A binder at this site on a YdhG-like domain-containing protein from Micromonospora has to cover two kinds of surface at once: a helical face that mixes nonpolar, acidic and histidine side chains, and a loop that offers charges, a threonine and a proline. The binder is a 124-residue nanobody, numbered sequentially along its chain rather than by an antibody scheme. Every structure and binding effect here is computed, not measured.

Target: MSIDDYLAGLAGPLREIGEKLTPIIAATLPGATGAMWHGHPVWSLGDRPGQRPVCLVKAYGSYVTFGLWRGQEITDPSGRLIPGARAMAAVKLRDVADIDPALFSDWLHAAAHLEEA

Starting nanobody: DVQLVESGGGLVHPGGSLRLSCAASGRTSSIYIVGWFRQAPGKDREFVAAIAWRSGLAYYADSVQGRFTISRDNDKNSVYLQMNSLKPEDTAVYYCAAIGPRGLFVSPSDYTYWGRGTQVTVSS

Each trial edits the nanobody and is compared with the incumbent, the best design so far.

## Trial 1: S55N

In CDR2, S55 sits against target A102 and hydrogen-bonds to target D106. When S55N is modeled, the complex is destabilized. The variant has no reliable pose. Asparagine can also form hydrogen bonds, but may be too long for this spot.

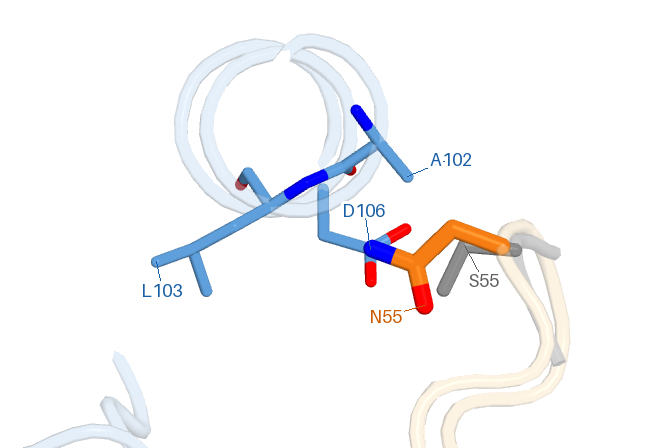
S55N overlaid on the earlier pose near target A102, L103 and D106, with the old side chain gray, the new one orange and target residues blue. These views use one predicted model apiece and draw its polar contacts as dashes; the discussion ignores those that don't recur across predictions.

## Trial 2: G100R and G103E

Both glycines are in CDR3: G100 grazes target T75, and the G103 backbone hydrogen-bonds to it. The paired change is predicted to hurt binding. No dependable pose emerges. Either large, charged side chain could crowd the target loop or restrict the CDR3 backbone.

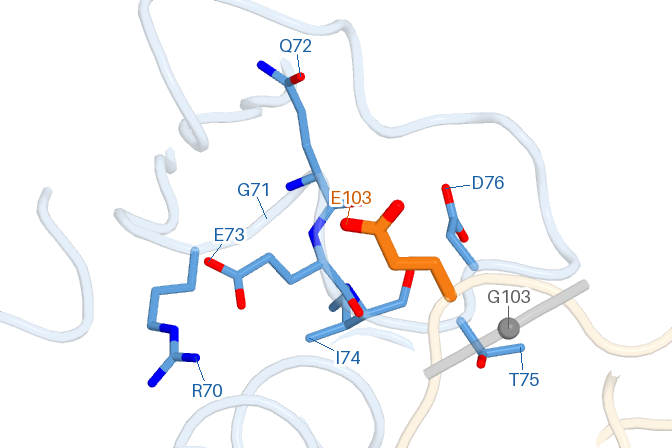
G103E overlaid on the earlier pose beside target R70 through D76.

## Trial 3: P101A and R102Y

In CDR3, P101 hydrogen-bonds to target T75 through its backbone and rests on target A110, H113 and L114. R102 forms a salt bridge with target E73 and touches L114, close to the like-charged R70. With P101A and R102Y, the nanobody is expected to bind less readily. Its placement is uncertain, and the loss of either the rigid ring or the charge could be responsible.

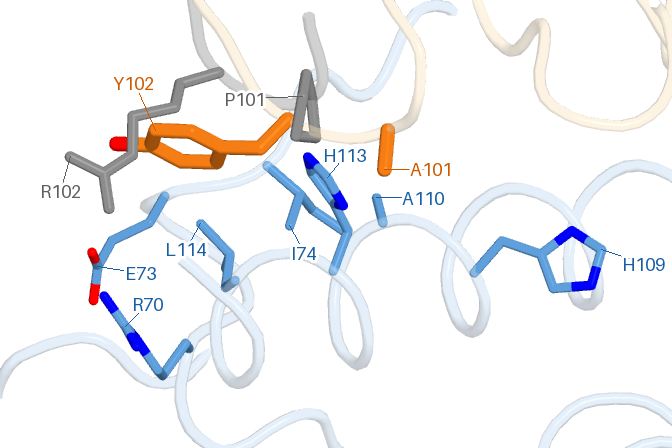
P101A and R102Y near target E73, A110, H113 and L114.

## Trial 4: R102L

This edit replaces only the arginine that pairs with target E73 and touches L114. The prediction is that R102L weakens binding. There is no trustworthy pose to inspect, but leucine cannot form a salt bridge, which suggests that nonpolar contact alone is not enough.

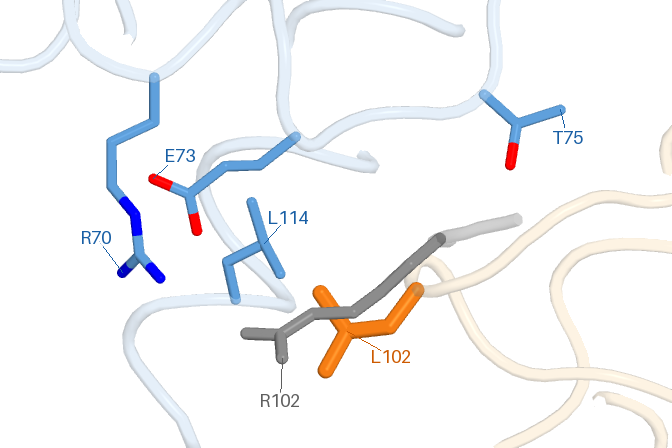
R102L near target R70, E73, T75 and L114.

## Trial 5: G103H

G103 contributes a backbone hydrogen bond to target T75. Modeling G103H gives a less stable complex, with no well-defined pose. The backbone probably needs glycine's small size or flexibility here, which would also fit trial 2.

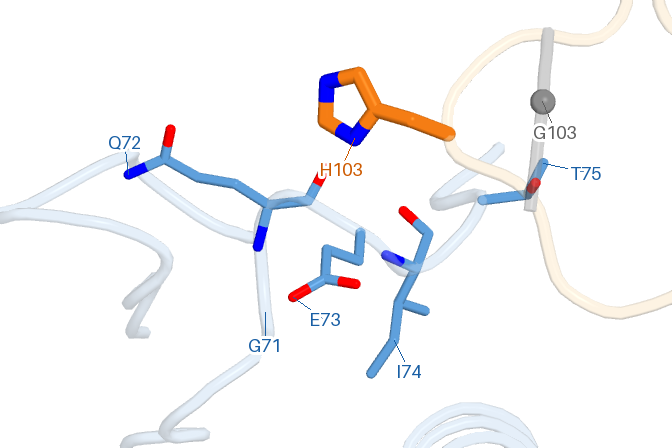
G103H beside target G71 through T75.

## Trial 6: F105N

The CDR3 residue F105 lies against target T75 and P77. The F105N change hurts predicted binding. The pose is unresolved, but a small polar amide is probably a poor cover for a proline ring and a threonine methyl group.

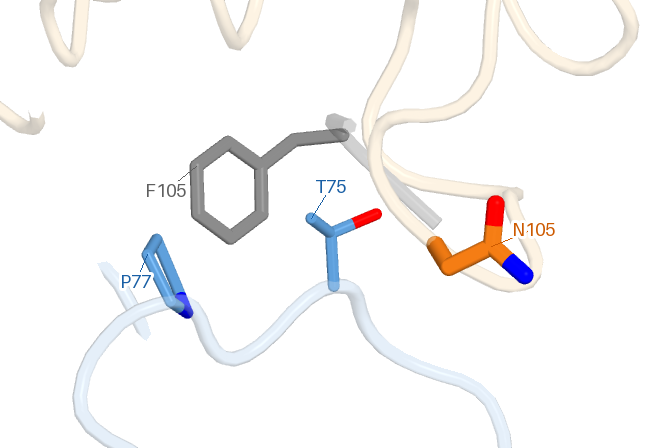
F105N overlaid on the earlier pose near target T75 and P77.

## Trial 7: I99K

I99, in CDR3, has no consistent contact with the target. Carrying I99K, the nanobody is predicted to bind more readily, and this design becomes the incumbent. K99 hydrogen-bonds to target T75, and binder I33 gains contact with the same threonine. Lysine's long chain likely brings a donor to a partner that isoleucine cannot engage.

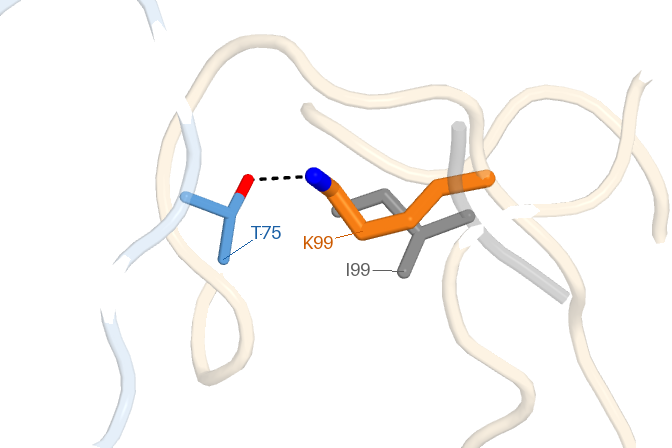
I99K beside target T75.

## Trial 8: K99L and P101R

K99 hydrogen-bonds to target T75, while P101 links that residue to target A110, H113 and L114. Together, K99L and P101R are expected to weaken binding greatly. No credible pose is found. Leucine removes a donor and arginine puts bulk and charge in place of a compact ring, but their effects cannot be separated.

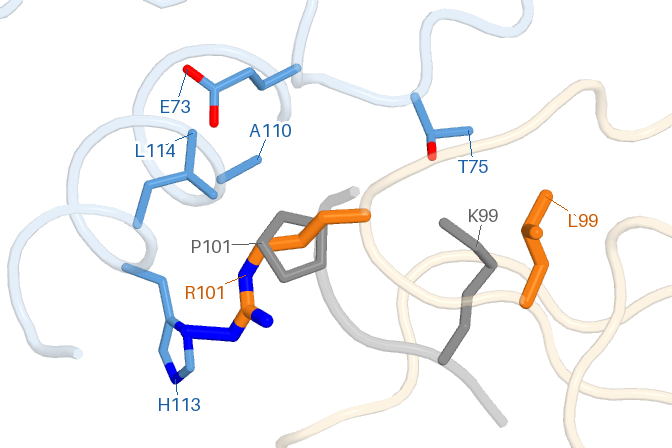
K99L and P101R near target T75, A110, H113 and L114.

## Trial 9: F105L and D110S

F105 covers target T75 and P77, while binder D110, also in CDR3, makes no lasting target contact. When both edits are modeled, the complex is stabilized, and both pass into the incumbent. L105 keeps the P77 contact, and S110 still has no regular partner. Target D106 gains a hydrogen bond from the backbone of binder S55 and loses one with binder Y32. Leucine may fit better, or removing a charge may help indirectly; this trial cannot tell which.

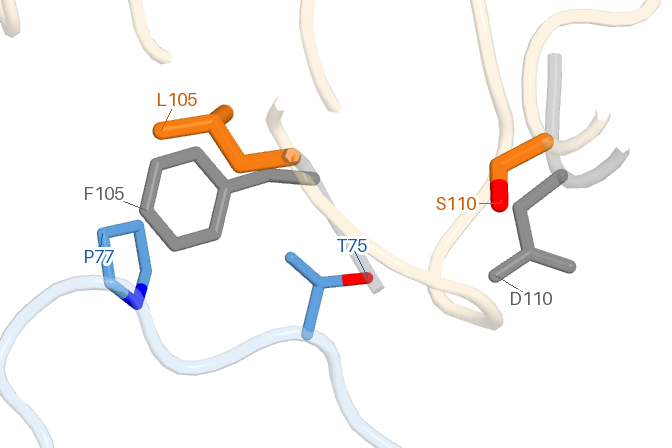
F105L and D110S, with target T75 and P77.

## Trial 10: I33F

In the incumbent, I33 of CDR1 touches target T75. The I33F change is predicted to help binding greatly and is carried forward. F33 spans target T75 and P77, while binder Y32 gives up its contacts with T75 and D106 and settles against target H109 and H113. The broad ring probably covers the loop better, and the shift of Y32 may add to the gain.

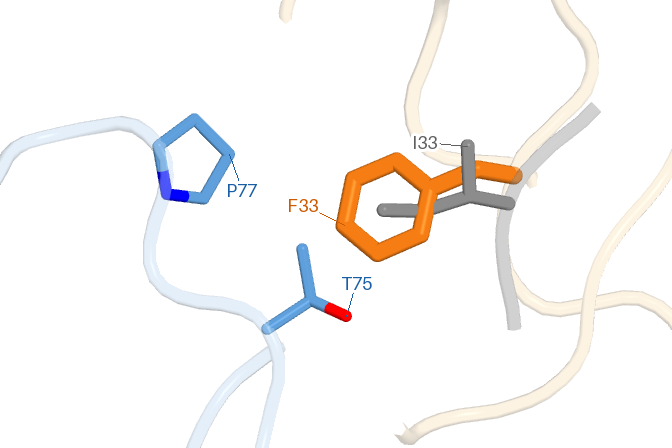
I33F near target T75 and P77.

## Trial 11: R102Y

Alongside its contacts with target E73 and L114, R102 now makes a backbone hydrogen bond to T75. With R102Y, the nanobody is expected to bind much less readily. Tyrosine keeps that bond and the L114 contact, and it both hydrogen-bonds to and leans on target H113. However, the salt bridge disappears and binder P101 loses touch with L114. As with leucine, the missing charge is a likely cause, despite the relief of any repulsion from target R70.

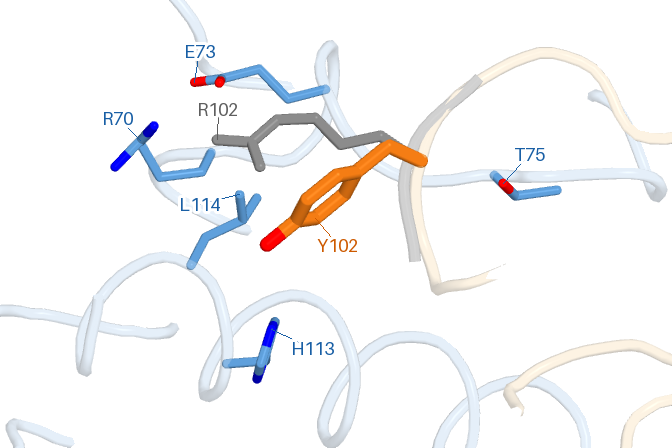
R102Y among target R70, E73, T75, H113 and L114.

## Trial 12: L57V

L57, in CDR2, rests on target A102 and L103. The models suggest that L57V weakens binding sharply. Valine only brushes target A102 and D106. It is still nonpolar, but apparently too short to cover this part of the helix.

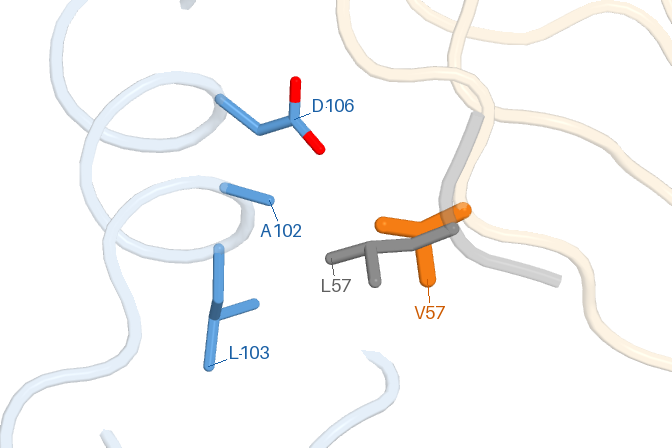
L57V near target A102, L103 and D106.

## Trial 13: Y59T

The CDR2 residue Y59 lies against target P77. With Y59T modeled, the complex is destabilized. Threonine hardly reaches the proline. Binder R54 gains a hydrogen bond to target S105 and a salt bridge with D106, but these seem not to make up for the lost ring contact.

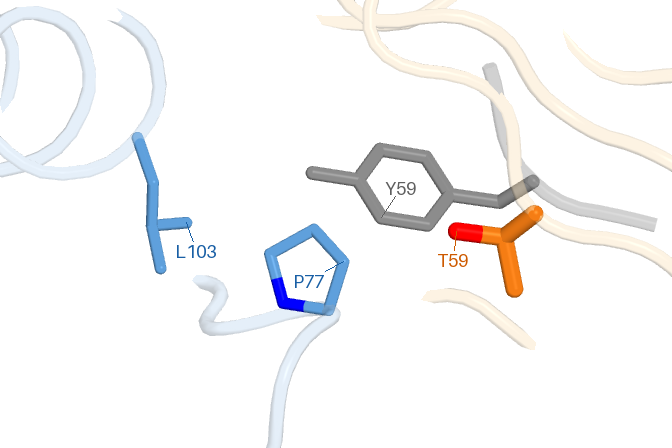
Y59T near target P77 and L103.

## Trial 14: L105F

L105 now touches both target T75 and P77. Restoring phenylalanine with L105F hurts predicted binding badly. F105 touches the same two residues, so the contacts do not explain the drop. The edit does isolate a preference for leucine in this incumbent, perhaps because binder F33 already puts one ring on that patch.

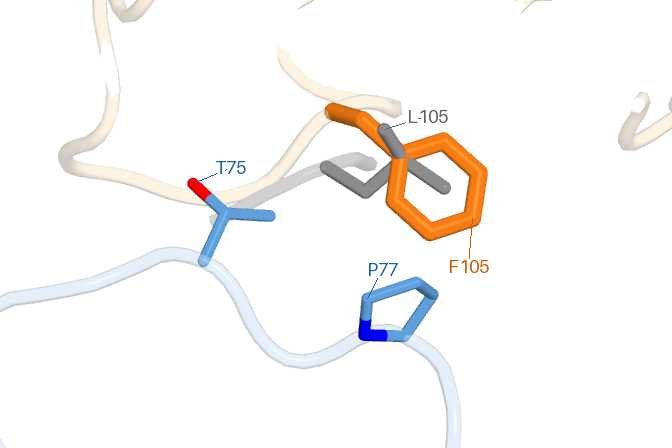
L105F near target T75 and P77.

## Trial 15: A52P and R102Y

A52, in CDR2, grazes target D106, and R102 engages target E73, T75 and L114. Given A52P and R102Y, the nanobody is predicted to bind far less readily, and it has no convincing pose. R102Y is already costly alone, so the proline's own effect is unknown.

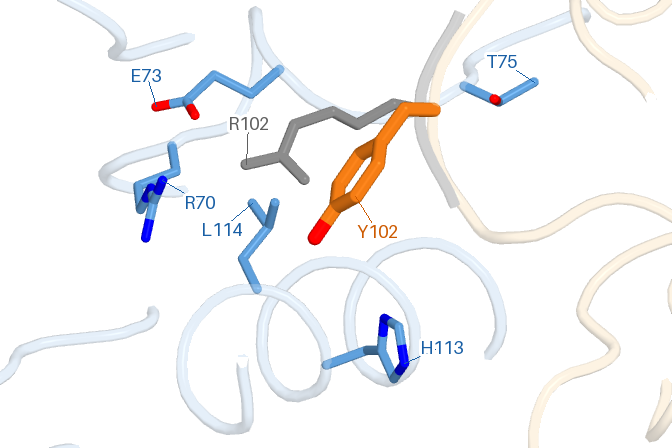
R102Y near target R70, E73, T75, H113 and L114.

## Trial 16: K99H

K99 supplies a hydrogen bond to target T75. The expectation from modeling is that K99H weakens binding greatly. Histidine touches T75 without bonding to it, binder F33 loses its T75 contact, and binder Y32 moves from target H109 and H113 back to T75 and D106. Lysine's reach may secure both its own bond and the arrangement of CDR1.

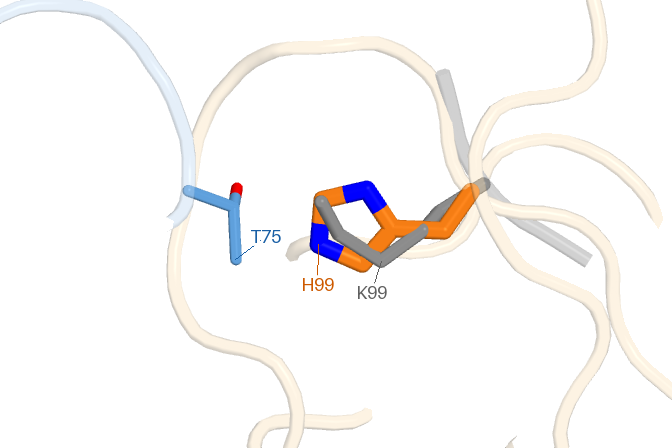
K99H beside target T75.

## Trial 17: R54K

R54, in CDR2, lies along target H109. When R54K is modeled, the complex is essentially unaffected, and the incumbent keeps arginine. Lysine makes the same contact, suggesting that either long, basic side chain serves.

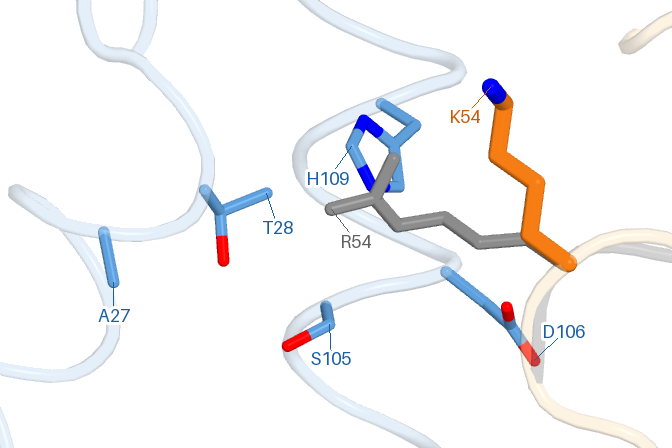
R54K near target T28, S105, D106 and H109.

## Trial 18: K99I and R102K

K99 hydrogen-bonds to target T75, and R102 pairs with target E73 while contacting T75 and L114. The K99I and R102K change is predicted to hurt binding severely. K102 preserves those interactions, but I99 only skims T75, and binder Y32 and F33 rearrange as they do with K99H. That resemblance points to position 99, though a cost from R102K cannot be excluded.

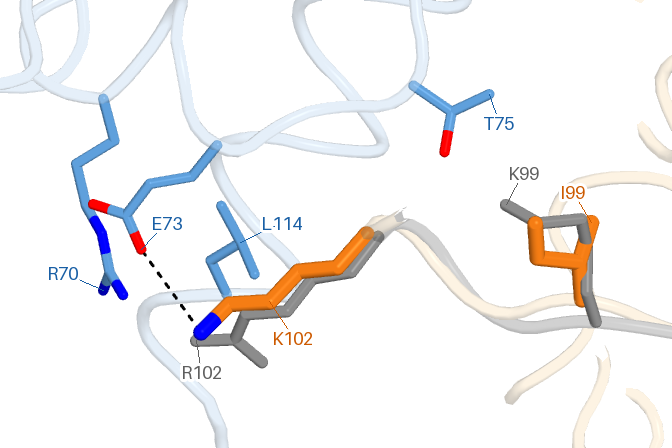
K99I and R102K near target R70, E73, T75 and L114.

## The resulting design

The best design is the incumbent from trial 10, carrying I33F, I99K, F105L and D110S. It has a confidently modeled interface and is predicted to bind far better than the start.

Final nanobody: DVQLVESGGGLVHPGGSLRLSCAASGRTSSIYFVGWFRQAPGKDREFVAAIAWRSGLAYYADSVQGRFTISRDNDKNSVYLQMNSLKPEDTAVYYCAAKGPRGLLVSPSSYTYWGRGTQVTVSS

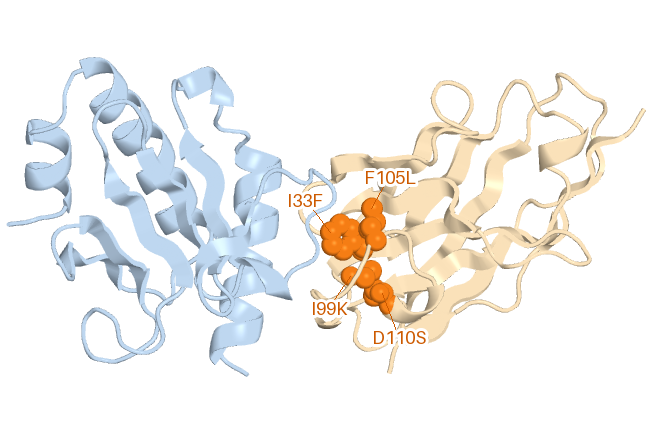
The whole final complex, with the target pale blue, the binder pale orange and side chains that differ from the start as orange spheres.

## What this target wants

The predictions favor a binder that surrounds target T75 with hydrogen bonds, from lysine at 99 and the backbones of P101, R102 and G103. They also favor nonpolar cover for target P77, with aromatic rings at binder positions 33 and 59 and leucine at 105. Arginine at 102 supplies the salt bridge to target E73.

On the helical face, the favored design has a small serine at 55 for target D106, leucine at 57 for target A102 and L103, and arginine or lysine at 54 for target H109. Binder Y32 and P101 cover target H109, A110, H113 and L114 between them, although neither is edited alone.

The predictions argue against enlarging binder S55 or G103, shortening L57 or Y59, replacing K99, or removing the charge at 102. At binder position 105, they disfavor asparagine and, with F33 present, phenylalanine.